Scientist: The target is a secreted protein from a Lysobacter species. Its sequence, possibly a single domain, is: MTSKLLSALSTAVLGVAALGQSAPAQAGNVSNAQLSCYIDTYAYDYATIGECTGVWTPGTANNPSQAVFQVVGLTAGSYTFYWTDMSTGQVGVCGTNSISCLRSIRVNQFKTVRVTVIDNATGASKTVSATAEFLDGWN

Our starting binder is an antibody Fv: VH: EVKLVESGGGLVKPGGSLKLSCTASGIPVSKSRMSWVRQIPEKRLEWVASIDVFGLTYYPDSVKGRFTISRDNVRNILYLQMSSLRSEDTALYYCARGEAMDYWGQGTLVTVSS VL: DIVMTQAAFSNPVTLGTSASISCRSTKSSEELGYDNPLYWYLQKPGQSPQLLIYQDYYRYSGVPDRFSSSGSGTDFTLRISRVEAEDVGVYYCAQLLVDPHTFGGGTKLEIK

Modelled complex:
């Protein structure tokens, strides 16, 4: 069960969702947020916290491949995300409404990404990072 | 070889429900982002649901609250449970795998008509 | 929502010549991040879509090198050199990075 929205919507949509546009944001919790990643390959992707590895061989992945970074450990709520690609120095990637961030990664490359997660209801924030590495499994 | 086969389409009345299946082989449905995309014949493709490696689900506003994506990791099947169906939900429904949607099934037709 | 716009038809082309298919997005590649989210698909008659190009420029495995993509900002082009009869179909651009994921309306490639 998600926490009830405590909206003062005059129809009291608690337990019933009569109108969704005036419900207040539910407070979340950022304290357990972590950043997970995996590299999206044909050869079974393994998501891990803080560090992930993918392996390229012909027919099992493209080069470059896509490294997927995703925040885990959030409770139900409304959040804003500020993503930075630490490997390139680019800030403001992936928009502010996305729990995940997709980056290109080439064989023998690392990608390190950082995200600051803000609970829109409380203003609480947490910053986490992860590094993806794409290894050459052929040579 | 990755192969995706959709099933469960059919004719249903407005307000009705239908559950689509996508049977996968060559890759576990739990190890890739999986998506449902629909197409009115010779018209625009519209993304309608995704489930990621962590089990989080995503929907556009047009279907949010009416459609539910899920998976059975033992049987390796992706599902789309559709409810409160409307005529504008009439389409060919494909499942697709991966962040780039690099494998698609052949689609299953859903017709919502009085 | 990011709208992807394509013309419904390309100019008809003669076999062996080049074709270009345009796609315009309502947000620039810079607004979508350093790694561009643009994807190109071909739907041949009676078939499901197949991936041609991912992340703007990269050919998917098995796609011939006569397919290439270019563009920046909001304007993108898929180029097909030496068009073959098997290239007939509808070409879709898509952005798959920002929710909701969105596709262009498709451009039908016609042979003279």
């Amino acid at each position: 069960m998600t926490s009830k929205l405590l909206s003062a919507l005059s129809t009291a949509v608690l337990g019933v969702a009569a109108l969704g546009q005036s419900a207040p944001a539910q407070a979340g919790n950022v304290s357990n947020a972590q950043l997970s990643c995996y590299i999206d390959t044909y050869a079974y992707d393994y998501a891990t916290i803080g560090e992930c590895t993918g392996v390229w061989t012909p027919g099992t992945a493209n080069n470059p491949s896509q490294a997927v970074f995703q925040v885990v450990g959030l409770t139900a709520g409304s959040y804003t995300f500020y993503w930075t690609d630490m490997s390139t120095g680019q800030v403001g990637v992936c928009g502010t409404n996305s729990i995940s961030c997709l980056r290109s990664i080439r064989v023998n490359q690392f990608k390190t990404v950082r995200v600051t997660v803000i609970d829109n209801a409380t203003g609480a924030s947490k910053t986490v990072s992860a590094t993806a590495e794409f290894l050459d499994g052929w040579n | 070889e990755v192969k995706l086969v959709e099933s469960g389409g059919g004719l249903v009345k407005p307000g009705g429900s239908l559950k689509l299946s996508c049977t996968a082989s060559g890759i576990p449905v739990s190890k890739s982002r999986m998506s449902w995309v629909r197409q009115i014949p010779e018209k625009r493709l519209e993304w309608v649901a995704s489930i990621d490696v962590f089990g989080l689900t995503y929907y556009p506003d047009s279907v949010k609250g009416r459609f539910t994506i899920s998976r059975d990791n033992v049987r390796n099947i992706l599902y789309l449970q559709m409810s409160s169906l409307r005529s504008e939900d009439t389409a060919l429904y494909y499942c697709a795998r991966g962040e780039a949607m690099d494998y698609w099934g052949q689609g299953t037709l859903v017709t919502v008509s009085s | 929502d990011i709208v992807m716009t394509q013309a419904a038809f390309s100019n008809p082309v003669t076999l062996g010549t080049s074709a270009s298919i345009s796609c315009r997005s309502t947000k620039s590649s810079e607004e979508l991040g350093y790694d561009n989210p643009l994807y190109w698909y071909l739907q041949k008659p009676g078939q499901s879509p197949q991936l041609l190009i991912y992340q703007d420029y990269y050919r998917y495995s098995g796609v011939p090198d006569r397919f290439s993509s270019s563009g920046s900002g909001t304007d993108f082009t898929l180029r097909i050199s030496r068009v073959e009869a098997e290239d007939v179909g509808v070409y879709y651009c898509a952005q798959l990075l920002v929710d909701p994921h969105t596709f262009g309306g498709g451009t039908k490639l016609e042979i003279k």

Where does it sit?

Colleague: Across a strand surface bearing Y38, Q70 and L102, and the loops around Y42 and N62. All the complexes here are models, so every binding outcome is a prediction too. Numbering runs sequentially along each chain. Binder residues carry VH or VL, and the rest are the target's.

Scientist: VH V53, in CDR-H2, rests against Y38. Does VH V53S make this binder stickier?

Colleague: No, it is predicted to be less sticky, with no reliable pose. A small polar serine probably covers the aromatic ring less well than valine.

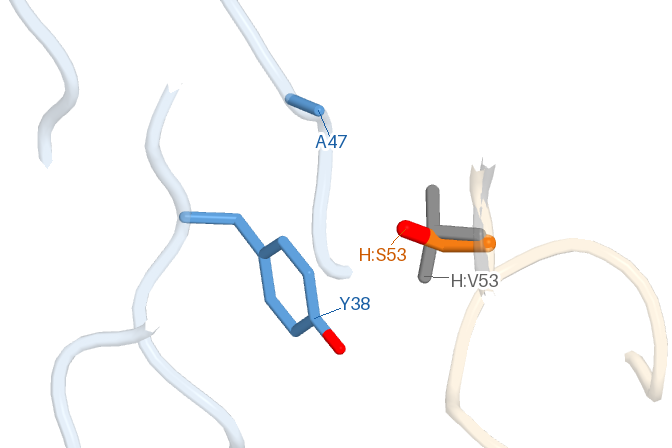
VH V53S beside target Y38 and A47, with the old side chain gray, the new one orange and target residues blue. These views use one predicted model apiece and draw its polar contacts as dashes; only those that persist from model to model count as bonds in the text.

Scientist: Take VH F54L, VH Y58K and VL Y54L together. VH F54 packs against S36, Y38, A47, Q70 and V72, VH Y58 grazes Q70 and I99, and framework VL Y54 contacts N62 and P64. Could this cost some grip?

Colleague: No, the predicted grip stays about the same. VH L54 only skims Q70 and V72, VH K58 finds no lasting partner, and VL L54 meets Q66. New contacts elsewhere, including VH I27 against Y42, may compensate.

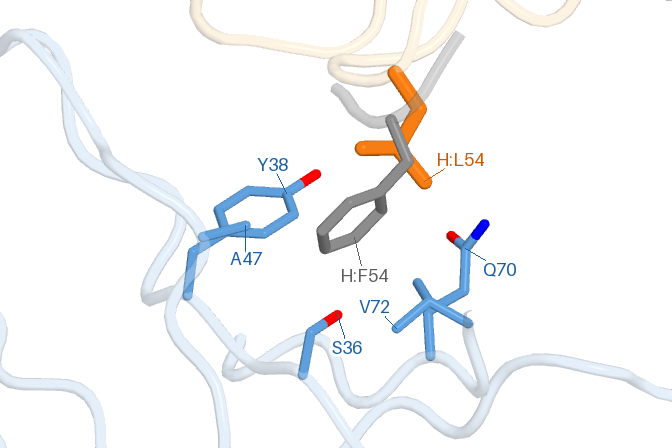
VH F54L with target S36, Y38, A47, Q70 and V72.

Scientist: VL D35, in CDR-L1, forms a salt bridge with R103. Would VL D35P outcompete the working design, still our starting Fv?

Colleague: No, it is predicted to lose, and its placement is uncertain. Proline cannot pair with arginine's charge and may also distort the loop.

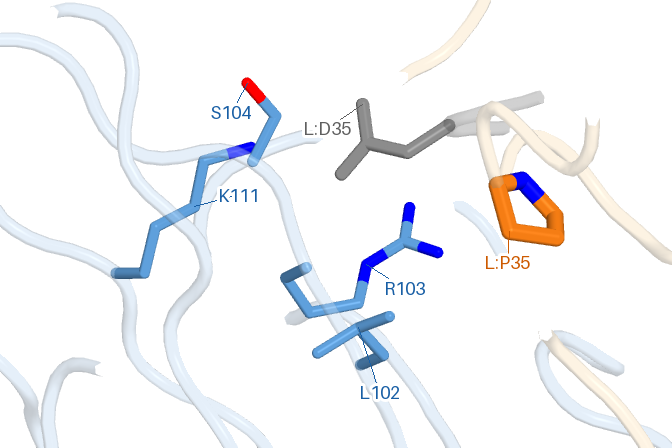
VL D35P laid onto the earlier design's pose, with target L102, R103, S104 and K111.

Scientist: Back to VH V53, against Y38. Does VH V53I make the binder stickier?

Colleague: No, about equally sticky in the models. Isoleucine keeps Y38 and also reaches A47. Given the serine result, a branched hydrophobic side chain seems to suit this spot, with little gained from extra length.

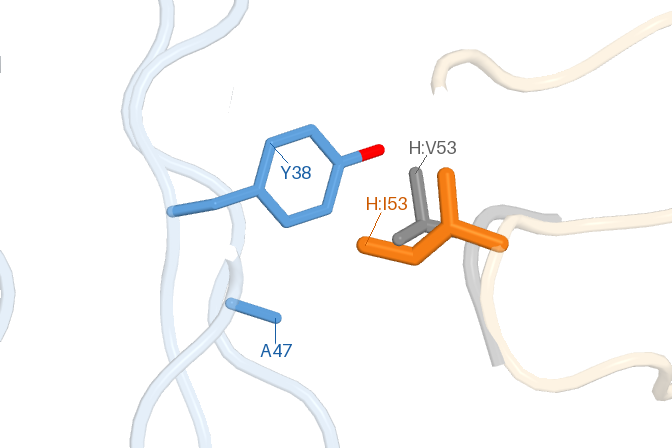
VH V53I with target Y38 and A47.

Scientist: Consider VH F54G, VL Y34R and VL S61Y. VH F54 covers the patch around Y38, VL Y34 brushes V93, and VL S61's backbone hydrogen-bonds to N62. Could these cost some grip?

Colleague: Yes, the predicted grip loosens sharply, and no dependable pose emerges. Glycine removes the side chain entirely, where even leucine kept some contact. That may matter, but the three mutations cannot be separated.

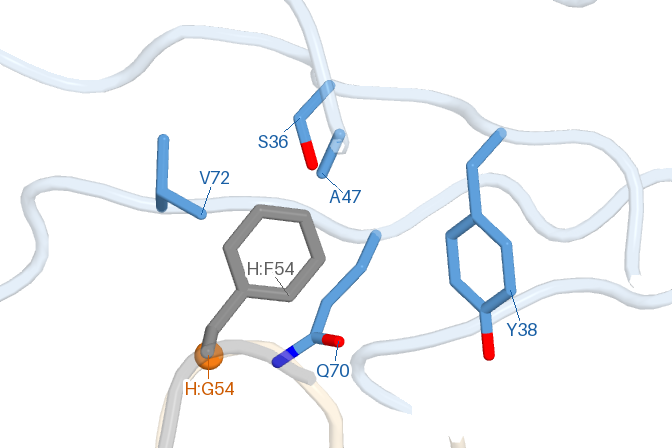
VH F54G with target S36, Y38, A47, Q70 and V72.

Scientist: VH D52, in CDR-H2, hydrogen-bonds to Q70. Would VH D52N outcompete the working design?

Colleague: Yes, by a wide predicted margin, and it becomes the working design. Asparagine keeps the Q70 bond. Elsewhere, VH K31 gains a backbone bond with D45, and VH R97 trades its D40 salt bridge for contacts with Y42. Shedding a negative charge may suit a face carrying D40 and D45, though the contacts alone don't explain so large a gain.

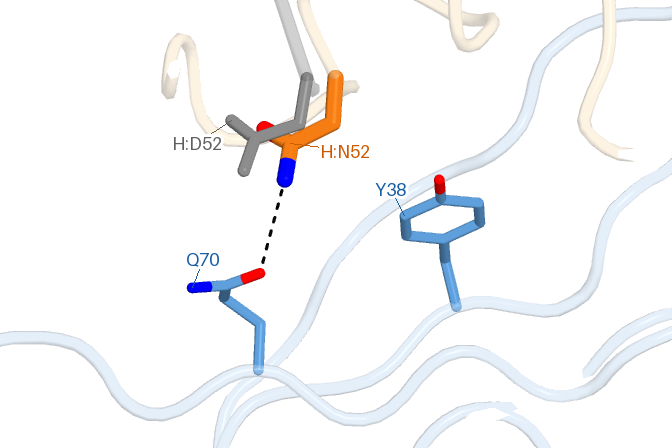
VH D52N with target Y38 and Q70.

Scientist: VH F54 now touches S36, C37, Y38, A47, Q70 and V72. Does VH F54W make the binder stickier?

Colleague: Yes, it is predicted to be stickier, and we carry it forward. Tryptophan keeps those contacts, reaches V68 and hydrogen-bonds to S36, while VH R97 regains its salt bridge. The larger ring probably fills this patch better, and it supplies a donor that phenylalanine lacks.

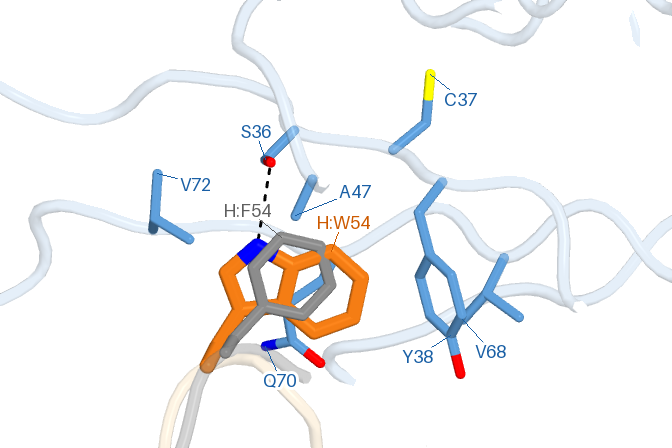
VH F54W with target S36, C37, Y38, A47, V68, Q70 and V72.

Scientist: VH K31, in CDR-H1, lies against Y44. Could VH K31Y cost some grip?

Colleague: No, the modelled grip stays much as before, so lysine remains. Tyrosine also lies against Y44, apparently exchanging one packing surface for another.

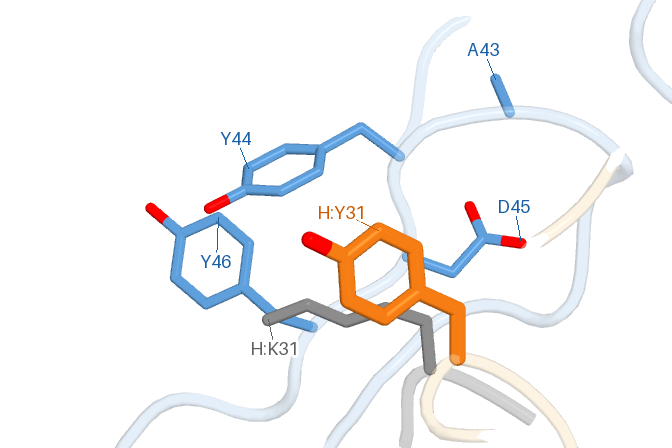
VH K31Y with target A43, Y44, D45 and Y46.

Scientist: Now VH K31R, VL Y60F and VL V98P. The lysine touches Y44, VL Y60 hydrogen-bonds to Y42 and packs against it and N62, and VL V98 has no regular partner. Would this candidate outcompete the working design?

Colleague: Yes, the predictions suggest so, and all three go forward. VH R31 spans Y44 and Y46, VL F60 keeps only N62, and VL P98, in CDR-L3, meets L102. VH Y58 also gains a hydrogen bond to S100. Arginine's flat tip suits aromatic rings and proline offers a nonpolar surface, but no single mutation can take the credit.

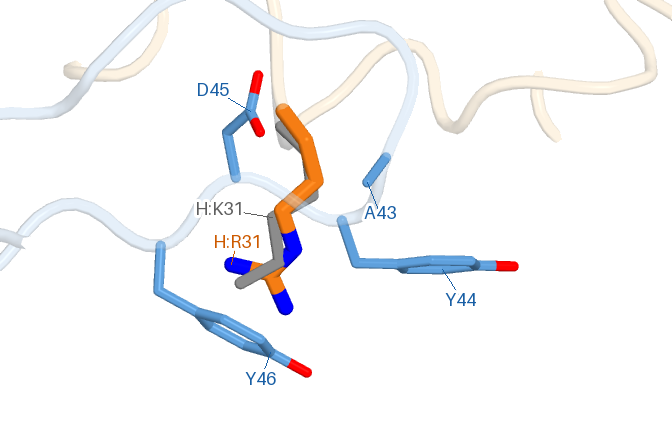
VH K31R with target A43, Y44, D45 and Y46.

Scientist: What about VH V53I, VL Q55Y and VL F60W? VH V53 touches Y38, VL Q55 touches P64 and hydrogen-bonds to S104 and the S65 backbone, and VL F60 touches N62. Is the combination stickier?

Colleague: No, about equally sticky by prediction, so none is kept. VH I53 again adds A47, VL W60 stays on N62, and VL Y55 packs against L102, R103 and S104. The added packing may merely offset the lost hydrogen bonds.

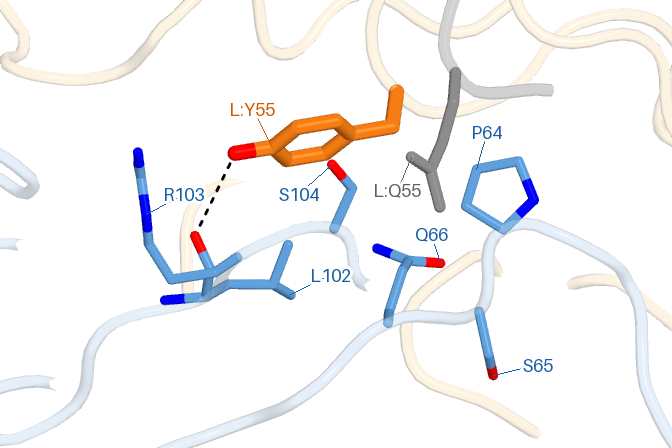
VL Q55Y with target P64, S65, Q66, L102, R103 and S104.

Scientist: VH G26, in CDR-H1, only grazes Y42. Could VH G26Q cost some grip?

Colleague: No, the expected grip is about the same, and glycine stays. Glutamine makes equally marginal contact, probably because this position lies at the rim.

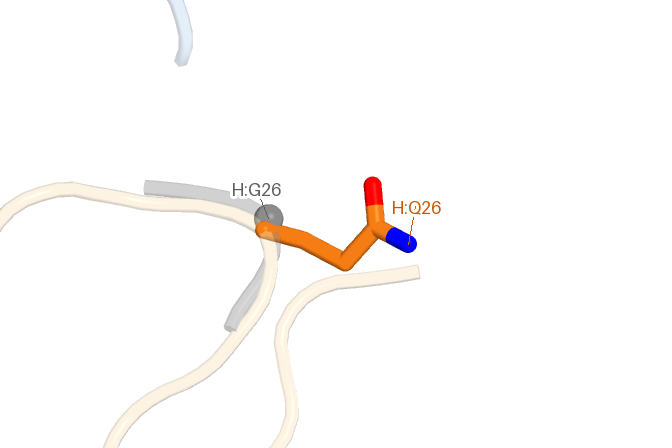
VH G26Q, with no target residue close enough to be drawn.

Scientist: VH P28 packs against Y44. Would VH P28I outcompete the working design?

Colleague: Plausibly not; the models have them evenly matched, so proline stays. Isoleucine makes no consistent contact, and VH R31 also leaves Y44. That suggests Y44 packing contributes little here.

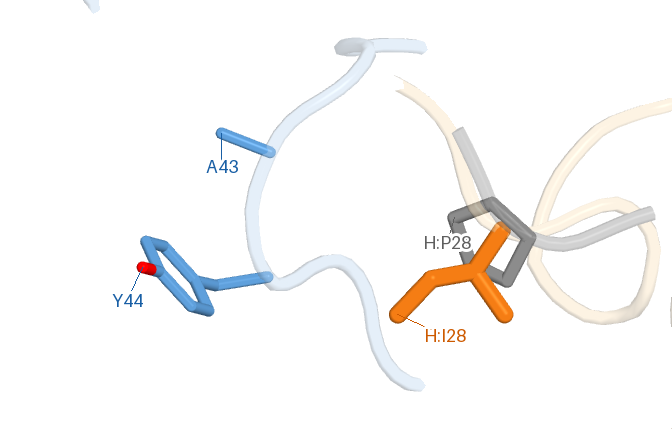
VH P28I with target A43 and Y44.

Scientist: Take VH N52Y, VH E99T and VL Y54Q. VH N52 hydrogen-bonds to Q70. VH E99, in CDR-H3, bonds to Y38 and, through its backbone, to D40, and packs against D40, Q66 and V68. VL Y54 lies along N62, N63 and P64. Do these make the binder stickier?

Colleague: No, far less sticky in the predictions, so we leave them out. VH Y52 loses the Q70 bond. The shorter VH T99 bonds to D40 and Q66 but loses Y38 and V68. VL Q54 bonds to the P64 backbone without the ring's packing. The lost central hydrogen bonds are plausible causes, though neither is isolated.

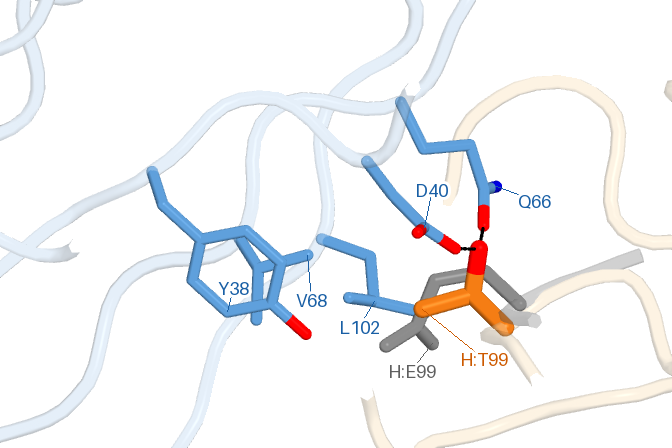
VH E99T with target Y38, D40, Q66, V68 and L102.

Scientist: VH D102, in CDR-H3, hydrogen-bonds to Y42 and N62 and packs against Y42. Could VH D102N cost some grip?

Colleague: No, the predicted grip holds about level, and aspartate stays. Asparagine only brushes Y42, and VH R97 loses its salt bridge, while VL F60 picks up Y42. The contacts don't clearly explain the tie, but removing an acid evidently isn't a general recipe.

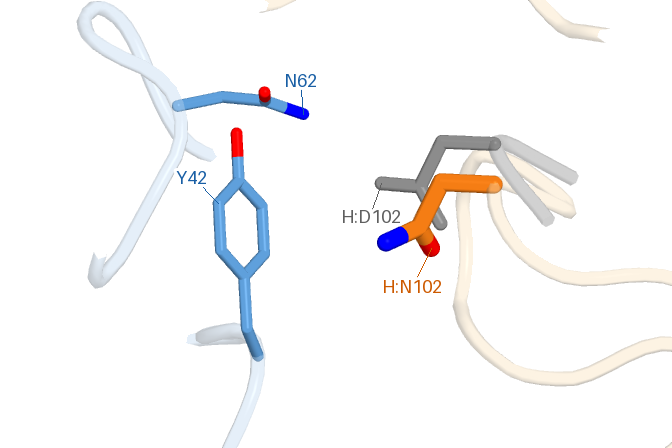
VH D102N with target Y42 and N62.

Scientist: VH I27, in CDR-H1, packs against Y42. Would VH I27P outcompete the working design?

Colleague: Plausibly not; they are predicted to be evenly matched, so isoleucine stays. Proline contacts Y44 instead, VH R31 leaves Y44, and VH R97 loses its bonds to D40 and T41. This loop region seems to accept several arrangements.

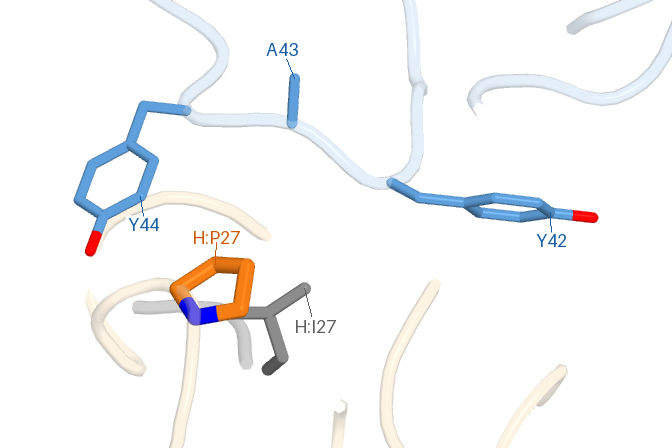
VH I27P with target Y42, A43 and Y44.

Scientist: Which design comes out best overall?

Colleague: The one with VH K31R, VH D52N, VH F54W, VL Y60F and VL V98P. It is predicted to bind far better than the start, with a confidently modelled interface: VH: EVKLVESGGGLVKPGGSLKLSCTASGIPVSRSRMSWVRQIPEKRLEWVASINVWGLTYYPDSVKGRFTISRDNVRNILYLQMSSLRSEDTALYYCARGEAMDYWGQGTLVTVSS VL: DIVMTQAAFSNPVTLGTSASISCRSTKSSEELGYDNPLYWYLQKPGQSPQLLIYQDYYRFSGVPDRFSSSGSGTDFTLRISRVEAEDVGVYYCAQLLPDPHTFGGGTKLEIK

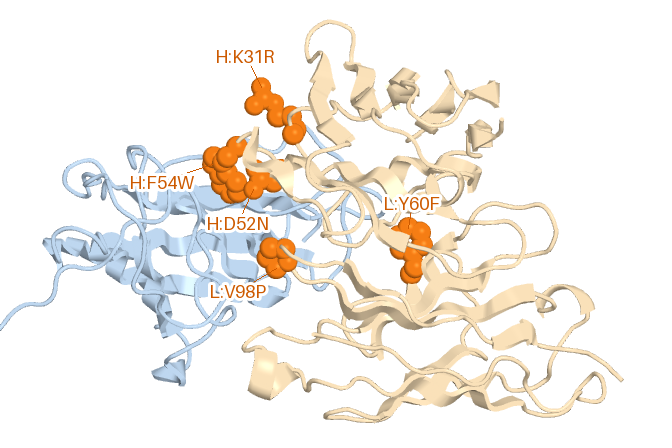
The final complex, with the target pale blue, the binder pale orange and side chains that differ from the start as orange spheres.

Scientist: So what does this target want from a binder?

Colleague: The predictions favor CDR-H2 fitted closely to the strand surface: a neutral amide at VH 52 for Q70, a branched hydrophobe at VH 53 for Y38, and tryptophan at VH 54, reaching from S36 to V72. They also favor keeping aspartate at VL 35, opposite R103.

With less certainty, they support VH E99 bonding to Y38, and VH R31, VL F60 and VL P98 as a set. The substitutions tried at VH 26 to 28 and VH 102 make little predicted difference. Avoid serine at VH 53 and proline at VL 35, and be wary of combinations that strip the side chain from VH 54 or disrupt the bonds to Q70 and Y38.